The target is an SH3 domain-containing protein from Bauldia, possibly just one domain of it.

Target sequence: MIRSATIAALMVAGLAVPALADQTRTAVTDGLFVNIRSGPGMKYEPICLAWPNVRFEVETCDGNWCLAHYLQSEGWMSRKHIVFQD

Starting antibody Fv, with VH and VL each numbered sequentially: VH: QVQLVQSGAEVKKPGASVKVSCRASGYTFTEYSISWVRQAPGQGLEWMGWIYTESGVADYSQKLQGRVTMTTDTSTNTVYMELRTLQSDDTAVYYCARVDPRRRGGREFSLFDVWGQGTTVTVSS VL: DVVMTQSPLSLPVTLGQPASISCRSSQSLYDDDTGTGLNWFQQGPGQSPRRLIYKVSNRDSGVPDRFSGSGSGTDFTLKISRVEAEDVGVYYCMQLLRGPLTFGGGTKVEIK

Modelled complex:
Amino acid sequence: MIRSATIAALMVAGLAVPALADQTRTAVTDGLFVNIRSGPGMKYEPICLAWPNVRFEVETCDGNWCLAHYLQSEGWMSRKHIVFQD
Amino acid sequence: QVQLVQSGAEVKKPGASVKVSCRASGYTFTEYSISWVRQAPGQGLEWMGWIYTESGVADYSQKLQGRVTMTTDTSTNTVYMELRTLQSDDTAVYYCARVDPRRRGGREFSLFDVWGQGTTVTVSS
Amino acid sequence: DVVMTQSPLSLPVTLGQPASISCRSSQSLYDDDTGTGLNWFQQGPGQSPRRLIYKVSNRDSGVPDRFSGSGSGTDFTLKISRVEAEDVGVYYCMQLLRGPLTFGGGTKVEIK
Repeated sequence: MIRSATIAALMVAGLAVPALADQTRTAVTDGLFVNIRSGPGMKYEPICLAWPNVRFEVETCDGNWCLAHYLQSEGWMSRKHIVFQD
Repeated sequence: QVQLVQSGAEVKKPGASVKVSCRASGYTFTEYSISWVRQAPGQGLEWMGWIYTESGVADYSQKLQGRVTMTTDTSTNTVYMELRTLQSDDTAVYYCARVDPRRRGGREFSLFDVWGQGTTVTVSS
Repeated sequence: DVVMTQSPLSLPVTLGQPASISCRSSQSLYDDDTGTGLNWFQQGPGQSPRRLIYKVSNRDSGVPDRFSGSGSGTDFTLKISRVEAEDVGVYYCMQLLRGPLTFGGGTKVEIK
């Protein structure tokens, strides 16, 4: 009675999350320093400055802004300042 | 007080390698990156590259790519710069400088705010 | 590479008089996201460089207000309103917009 519901919840929670990391795309900054921002837009504060031609992983893009993972940080970069490597 | 203290002067022959150390004190080592800049006698400053102290990932100037390696030792708060296959035009004063590419507590990015005292490397036959 | 050209190369100045140092870049240092990456450094005789000005016009902590930076695009200026003996040294501009980072050739300020 409790056994099957508990097993299903643990299996789903434990296994679903790692697959997101395998779907990221590699990108590089396009020869310039690029702000990494707290949100997707110029109105969001810069939180980190990515160096020119550095590699990072992009999780998703929302219009002209991409969610990047860089130096154990997570933030939004302008799509126009990055080049996808795939 | 915040300091970057570099190793002493070196005299090398062409074809040799040099490894310069830069020891940080007075701040949290892994919160800042280190960049290297050199200055040939009577010349201006030339950027060599930088290393992220958290990850050990480095980026080098294209001119020096293949001859330079930067490493860190977080147990001693030290960055090393090794330049291989030395030539006479590598004679210079080598500086380390700290860099924080993160905006912390509303402060602006801190790029090249503290410099080491410099290490003179002389390459002569 | 972005070429940074400073003028003059040598600037002899009388104590208490103003000094003005020009820095020109081979391409615009402005980006609508990143802003303008132009810094000024001072290197006293036998000393390591010291940051004076960041992002064109912002004085670093402990830098006297007689130092000021200005400019935009490709043309930038460092001014010292009244030169003091401690201001002797070489001044460098540096661009931080595009890799590789590049410095100007330096302007030597000396008391005449």

All structures and binding effects described here are inferred by computation, not observed in experiments.

## Step 1: Three loops

VH D59N + VH F109L + VL D33F is predicted to bind far worse than the starting design, which remains the running best. The variant has no reliable modelled pose, so only the old contacts can guide us.

VL D33 forms a salt bridge with target R37, and its backbone hydrogen-bonds to target N35 and R37. VH F109 rests against target C48 and L49, while VH D59 only grazes the target. Replacing a paired charge with a bulky ring is a plausible cause, but the three changes cannot be separated.

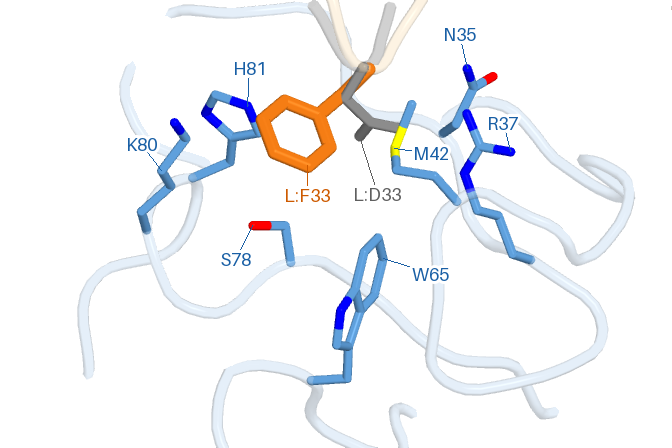
VL D33F near target N35, R37 and M42, with the old side chain gray, the new one orange and target residues blue. Only one of the repeated predictions is pictured each time, with dashes for its possible hydrogen bonds; the text goes by what most predictions agree on, which may be fewer bonds.

## Step 2: VH position 101

VH P101K has higher predicted affinity and becomes the running best. In CDR-H3, the proline makes a backbone hydrogen bond with target L49, whereas the lysine only brushes target C48 and L49.

That local change does not explain the gain. Elsewhere, VH R103 gains contact with target P46, and VL R98 with target D30 and G31. Removing proline's rigid ring may let the binder settle differently.

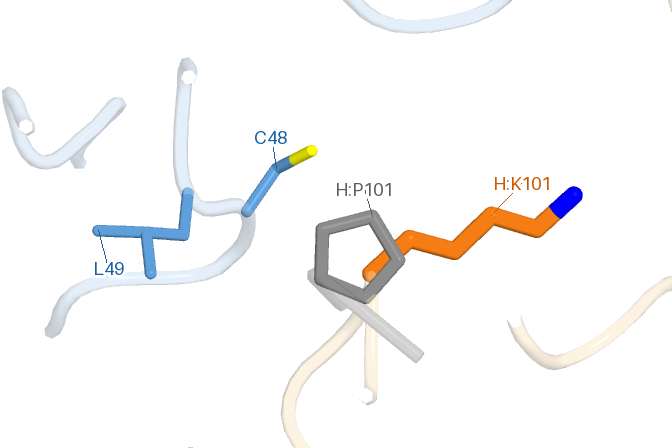
VH P101K beside target C48 and L49.

## Step 3: CDR-H2 and CDR-L3

Given VH Y52G + VL R98T, the binder is expected to bind worse, and both changes are dropped. VH Y52 leans on target L71, a contact that glycine loses. VL R98 lies along target G31 and L32 and hydrogen-bonds to the backbone of target D30, while threonine makes only a hydrogen bond to the G31 backbone. Both changes shorten a contacting side chain, so either could be responsible.

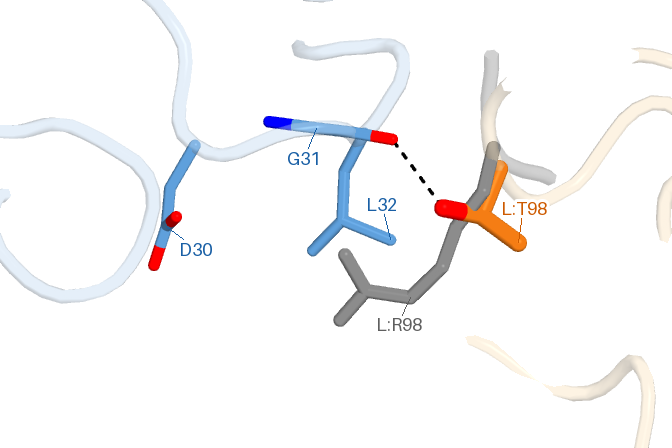
VL R98T beside target D30, G31 and L32.

## Step 4: VH position 52

VH Y52I is predicted to be neutral for binding and is not kept. Isoleucine meets target L71 just as tyrosine does. A leucine side chain offers a nonpolar surface, so hydrophobic bulk appears sufficient here, without a ring or hydroxyl.

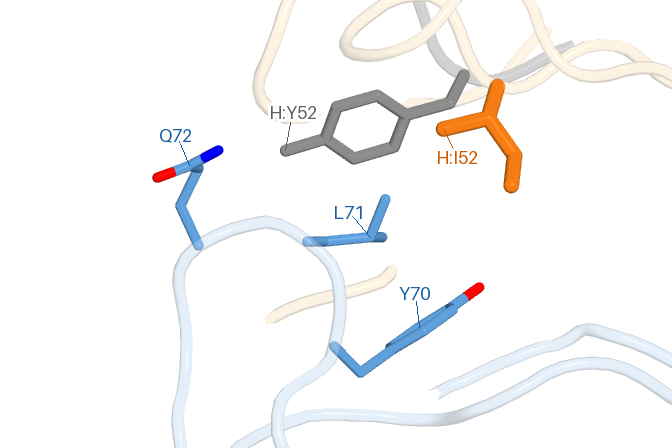
VH Y52I near target Y70, L71 and Q72.

## Step 5: VH position 57

With VH V57E, predicted affinity stays at the level of the running best, and the change is set aside. This CDR-H2 valine scarcely reaches target L71. The glutamate instead touches target A5, near the N-terminus, but forms no salt bridge or hydrogen bond, which may be why it adds nothing.

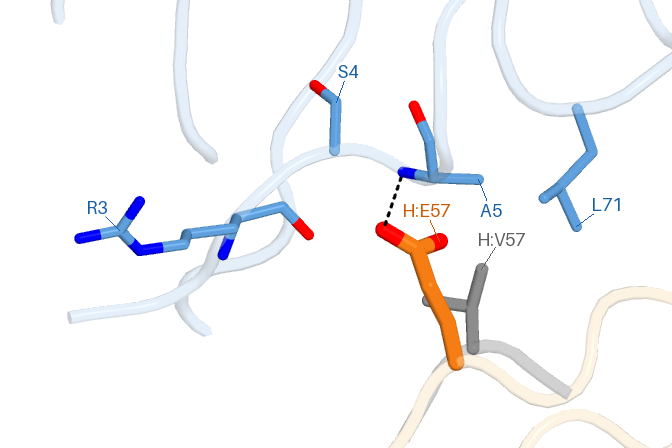
VH V57E with target R3, S4, A5 and L71.

## Step 6: VH position 102

VH R102Y has predicted affinity similar to the running best and is not adopted. The arginine hydrogen-bonds to target S73, whereas the tyrosine lies against target C48. This looks like an even trade of a polar contact for a nonpolar one. Nearby, VH S33 and Y52 gain contact with target W51, while VH L111 loses target L49.

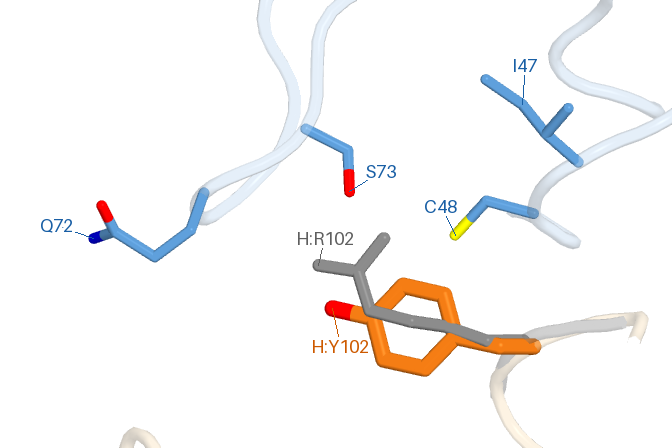
VH R102Y near target C48 and S73.

## Step 7: CDR-H3 and CDR-L1

If the binder carries VH R103F + VL D32N, it is predicted to bind worse, so the running best stands. The phenylalanine keeps the arginine's contacts with target P46 and I47, including the backbone hydrogen bond to I47, and also reaches target C48.

The visible loss is at VL D32, whose salt bridge with target K80 disappears when neutral asparagine replaces it. That is the likelier cause, although removing the VH arginine's charge could also matter.

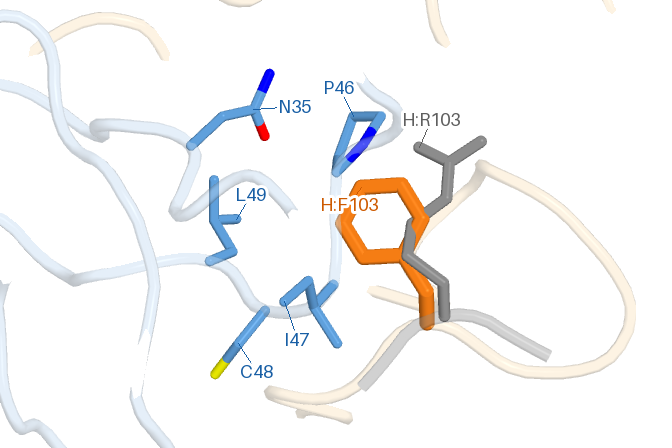
VH R103F beside target P46, I47 and C48.

## Step 8: Two aromatics in CDR-H2

VH W50T + VH Y52H is predicted to be neutral for binding, and neither change is kept. VH W50 touches target W51 and V54, and the smaller threonine retains only W51. Histidine at VH 52 keeps target L71 and adds W51, which VH L111 now reaches too. These neighbors may compensate for the missing tryptophan by sharing the job of covering the target's ring.

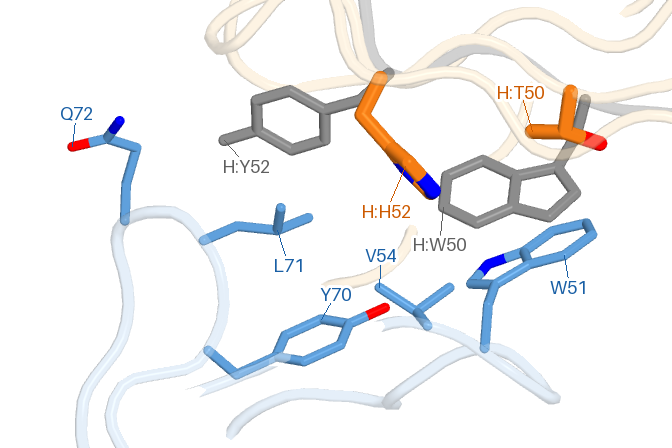
VH W50T + VH Y52H around target W51, V54 and L71.

## Step 9: VH positions 55 and 109

Predicted affinity is essentially unchanged with VH S55N + VH F109I, and the running best stays. Serine and asparagine at VH 55 both sit at the fringe of target L71. VH F109 spans target P46 through L49, but isoleucine reaches only L49. The ring's wider coverage therefore seems dispensable in this variant.

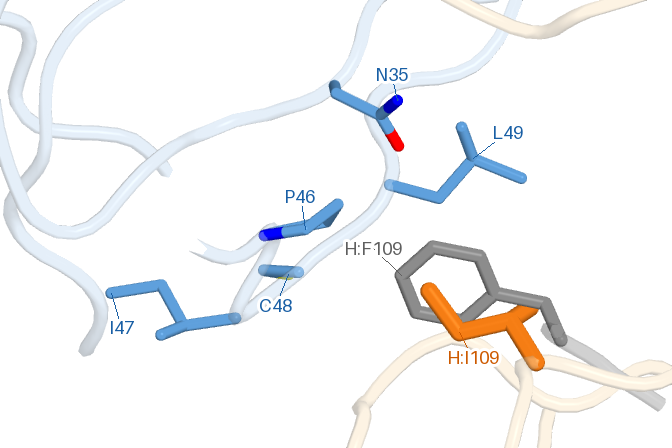
VH F109I beside target P46, I47, C48 and L49.

## Step 10: CDR-L1 and CDR-L3

VL D33G + VL L97P + VL G99L has far lower predicted affinity and is discarded. No dependable pose emerges.

In the running best, VL D33 pairs with target R37, while VL L97 and G99 make backbone hydrogen bonds with target F33 and G31, respectively. Glycine removes the charge, proline lacks a backbone NH, and leucine disfavors some turn shapes open to glycine. Any of these could disturb the interface.

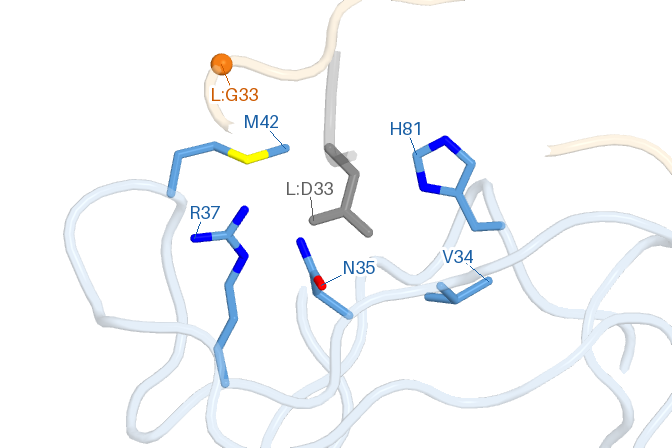
VL D33G near target N35 and R37, with the variant laid onto the earlier design's pose.

## Step 11: Three charged residues

Given VH R107D + VL D33G + VL R98N, the binder is expected to bind far worse. The changes are dropped, and again the pose is too uncertain to interpret.

VH R107 has no lasting contact to lose, but VL R98 engages target D30 through L32, and VL D33 supplies the salt bridge to target R37. Every variant replacing VL D33 has lost its pose. This suggests that the aspartate is an anchor, although it is never changed alone.

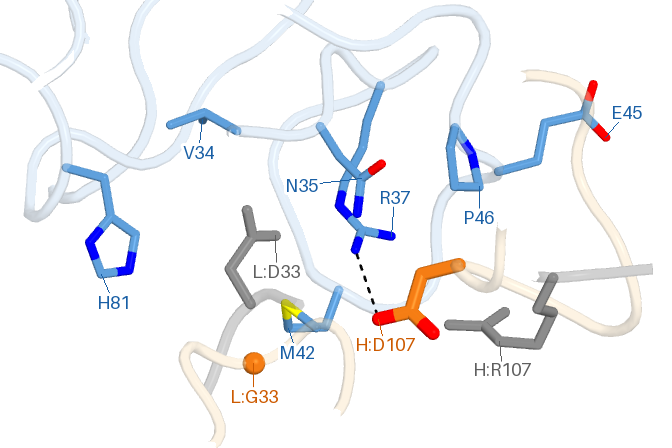
VL D33G + VH R107D, with target N35, R37, E45 and P46 among the residues shown.

## Step 12: VH position 54

VH E54I is predicted to be neutral for binding and is not retained. The glutamate touches target Q72, while the isoleucine makes no consistent contact. Small gains around target L32, F33 and W51 accompany losses at D30, G31 and L49. The Q72 contact appears to be peripheral.

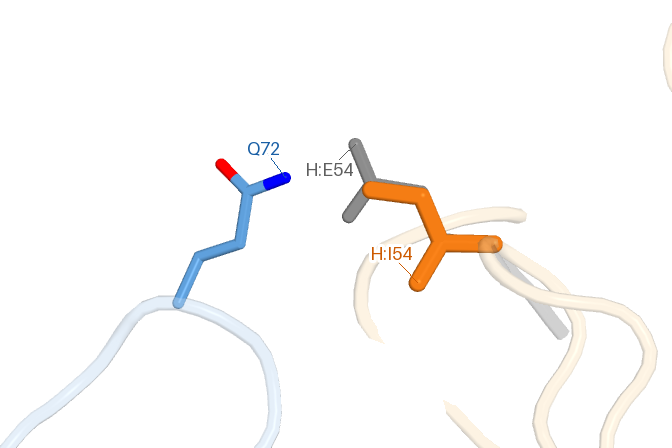
VH E54I near target Q72.

## Step 13: Both CDR3 loops

Predicted affinity improves with VH V99S + VL L97K, making this the running best. Serine at VH 99 keeps the valine's contact with target W51. Lysine at VL 97 preserves the backbone hydrogen bond with target F33 and adds contact with L32, plausibly through the nonpolar stem of its side chain.

In addition, VH L111 reaches target F33 and VH F112 reaches target W51. Better coverage of these exposed rings may explain the gain, but neither change can be credited individually.

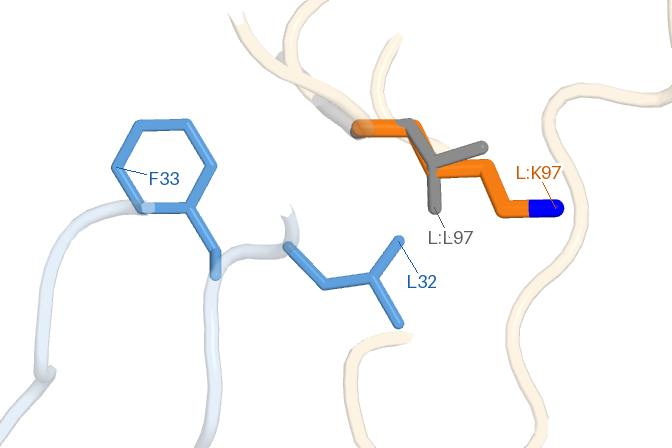
VL L97K beside target L32 and F33.

## Step 14: VH 52 with VL 96 and 97

VH Y52F + VL L96I + VL K97D has far lower predicted affinity than the running best and is rejected. In this comparison, the VH Y52 side chain hydrogen-bonds to target Y70 and the W51 backbone. Phenylalanine keeps most of the nonpolar contact but cannot make those bonds. Isoleucine at VL 96 sits closer to target F33 than leucine does.

Aspartate at VL 97 loses the backbone hydrogen bond with target F33 and only skims L32. VL R98 also loses target D30, and VL L101 loses target W51. Since VH 52 tolerated losing its hydroxyl in step 4, a displaced CDR-L3 is the stronger suspect, perhaps because a short, negative side chain suits this nonpolar patch poorly.

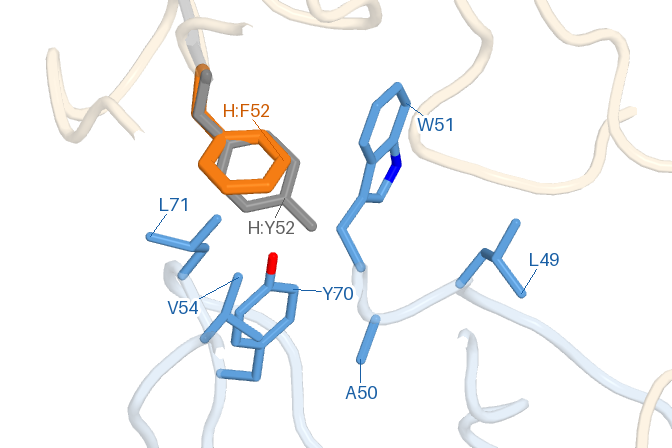
VH Y52F near target W51, V54, Y70 and L71.

## Step 15: VH positions 57, 102 and 110

With VH V57E + VH R102Y + VH S110H, the binder is predicted to bind better, and this becomes the running best. VH 57, previously out of contact, now touches target V54 and Y70 and hydrogen-bonds to Y70. Tyrosine at VH 102 keeps the arginine's hydrogen bond to target S73 and adds contact with C48. Neither residue at VH 110 engages the target.

VH K101 also gains contact with target C48 and a hydrogen bond to the L49 backbone, and VH S33 meets target W51. VH V57E and VH R102Y were each predicted to be neutral earlier, without the hydrogen bonds they make here. Their pairing, the changes from step 13 or an indirect effect of the histidine could account for the difference.

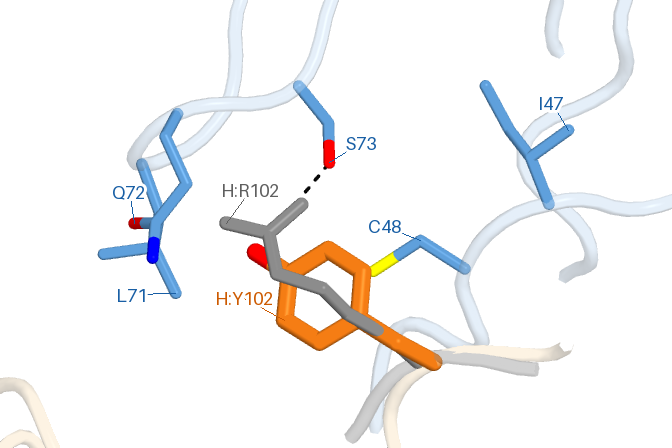
VH R102Y near target C48 and S73.

## Step 16: CDR-H1 and CDR-H3

VH S33G + VH Y102T + VH F109M is predicted to be unfavorable for binding and is dropped. Glycine at VH 33 loses target W51. Threonine at VH 102 loses the hydrogen bond to target S73 and hardly reaches C48. Methionine at VH 109 keeps target L49 but gives up P46 and C48.

VH K101 also loses its hydrogen bonds to target Y70 and the L49 backbone. A similar retreat at VH 109 was tolerated in step 9, so the cost may lie in the other changes or in their combined effect.

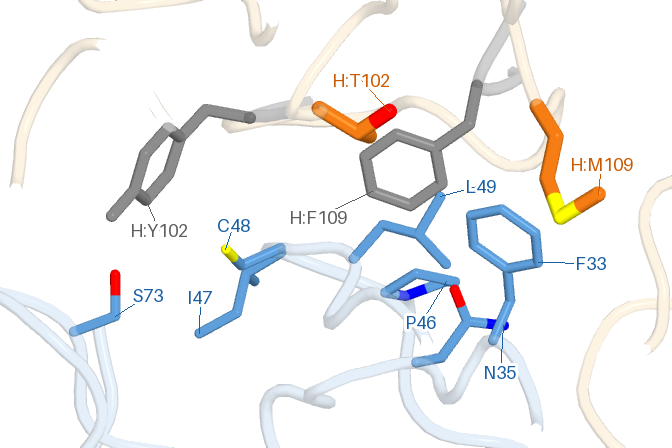
VH Y102T + VH F109M around target P46, C48, L49 and S73.

## What the predictions favor

The best design overall comes from step 15 and carries VH V57E + VH V99S + VH P101K + VH R102Y + VH S110H + VL L97K. It is predicted to bind far better than the start, with a confidently modelled interface.

Final sequence: VH: QVQLVQSGAEVKKPGASVKVSCRASGYTFTEYSISWVRQAPGQGLEWMGWIYTESGEADYSQKLQGRVTMTTDTSTNTVYMELRTLQSDDTAVYYCARSDKYRRGGREFHLFDVWGQGTTVTVSS VL: DVVMTQSPLSLPVTLGQPASISCRSSQSLYDDDTGTGLNWFQQGPGQSPRRLIYKVSNRDSGVPDRFSGSGSGTDFTLKISRVEAEDVGVYYCMQLKRGPLTFGGGTKVEIK

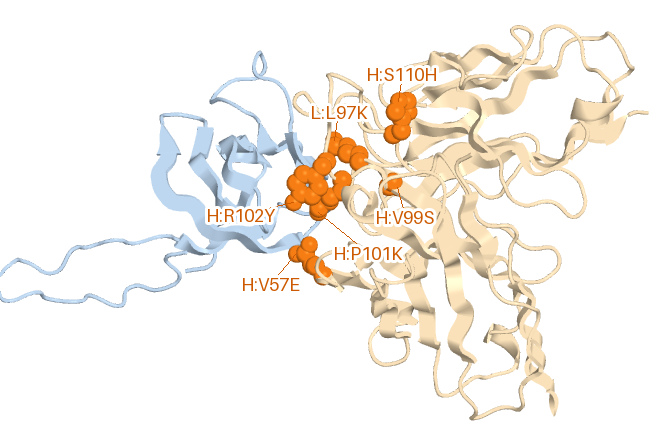
The final complex, with the target pale blue, the binder pale orange and side chains that differ from the start as orange spheres.

The predictions favor acidic CDR-L1 residues facing the target's basic patch: VL D33 for target R37, VL D32 for K80, and VL D31 for H81. CDR-L3 should keep its backbone hydrogen bonds to target G31 and F33, with long side chains at VL 97 and 98 lying along target L32.

Target F33 and W51 appear to want nonpolar cover, supplied by VH W50, L111 and F112 and VL L101. Along target P46 through L49, the favored CDR-H3 combines backbone hydrogen bonds from VH K101 and R103 with contact from VH Y102 and F109. VH E57 and K101 offer polar partners to target Y70, as VH Y102 does to S73. VH 52 accepts several sizable side chains against target L71, and VH 54 and 55 seem permissive.

Although these changes were only tried in combination, the predictions argue against removing the VL D32 or D33 charges, placing proline or aspartate at VL 97, and shrinking several contacting side chains at once.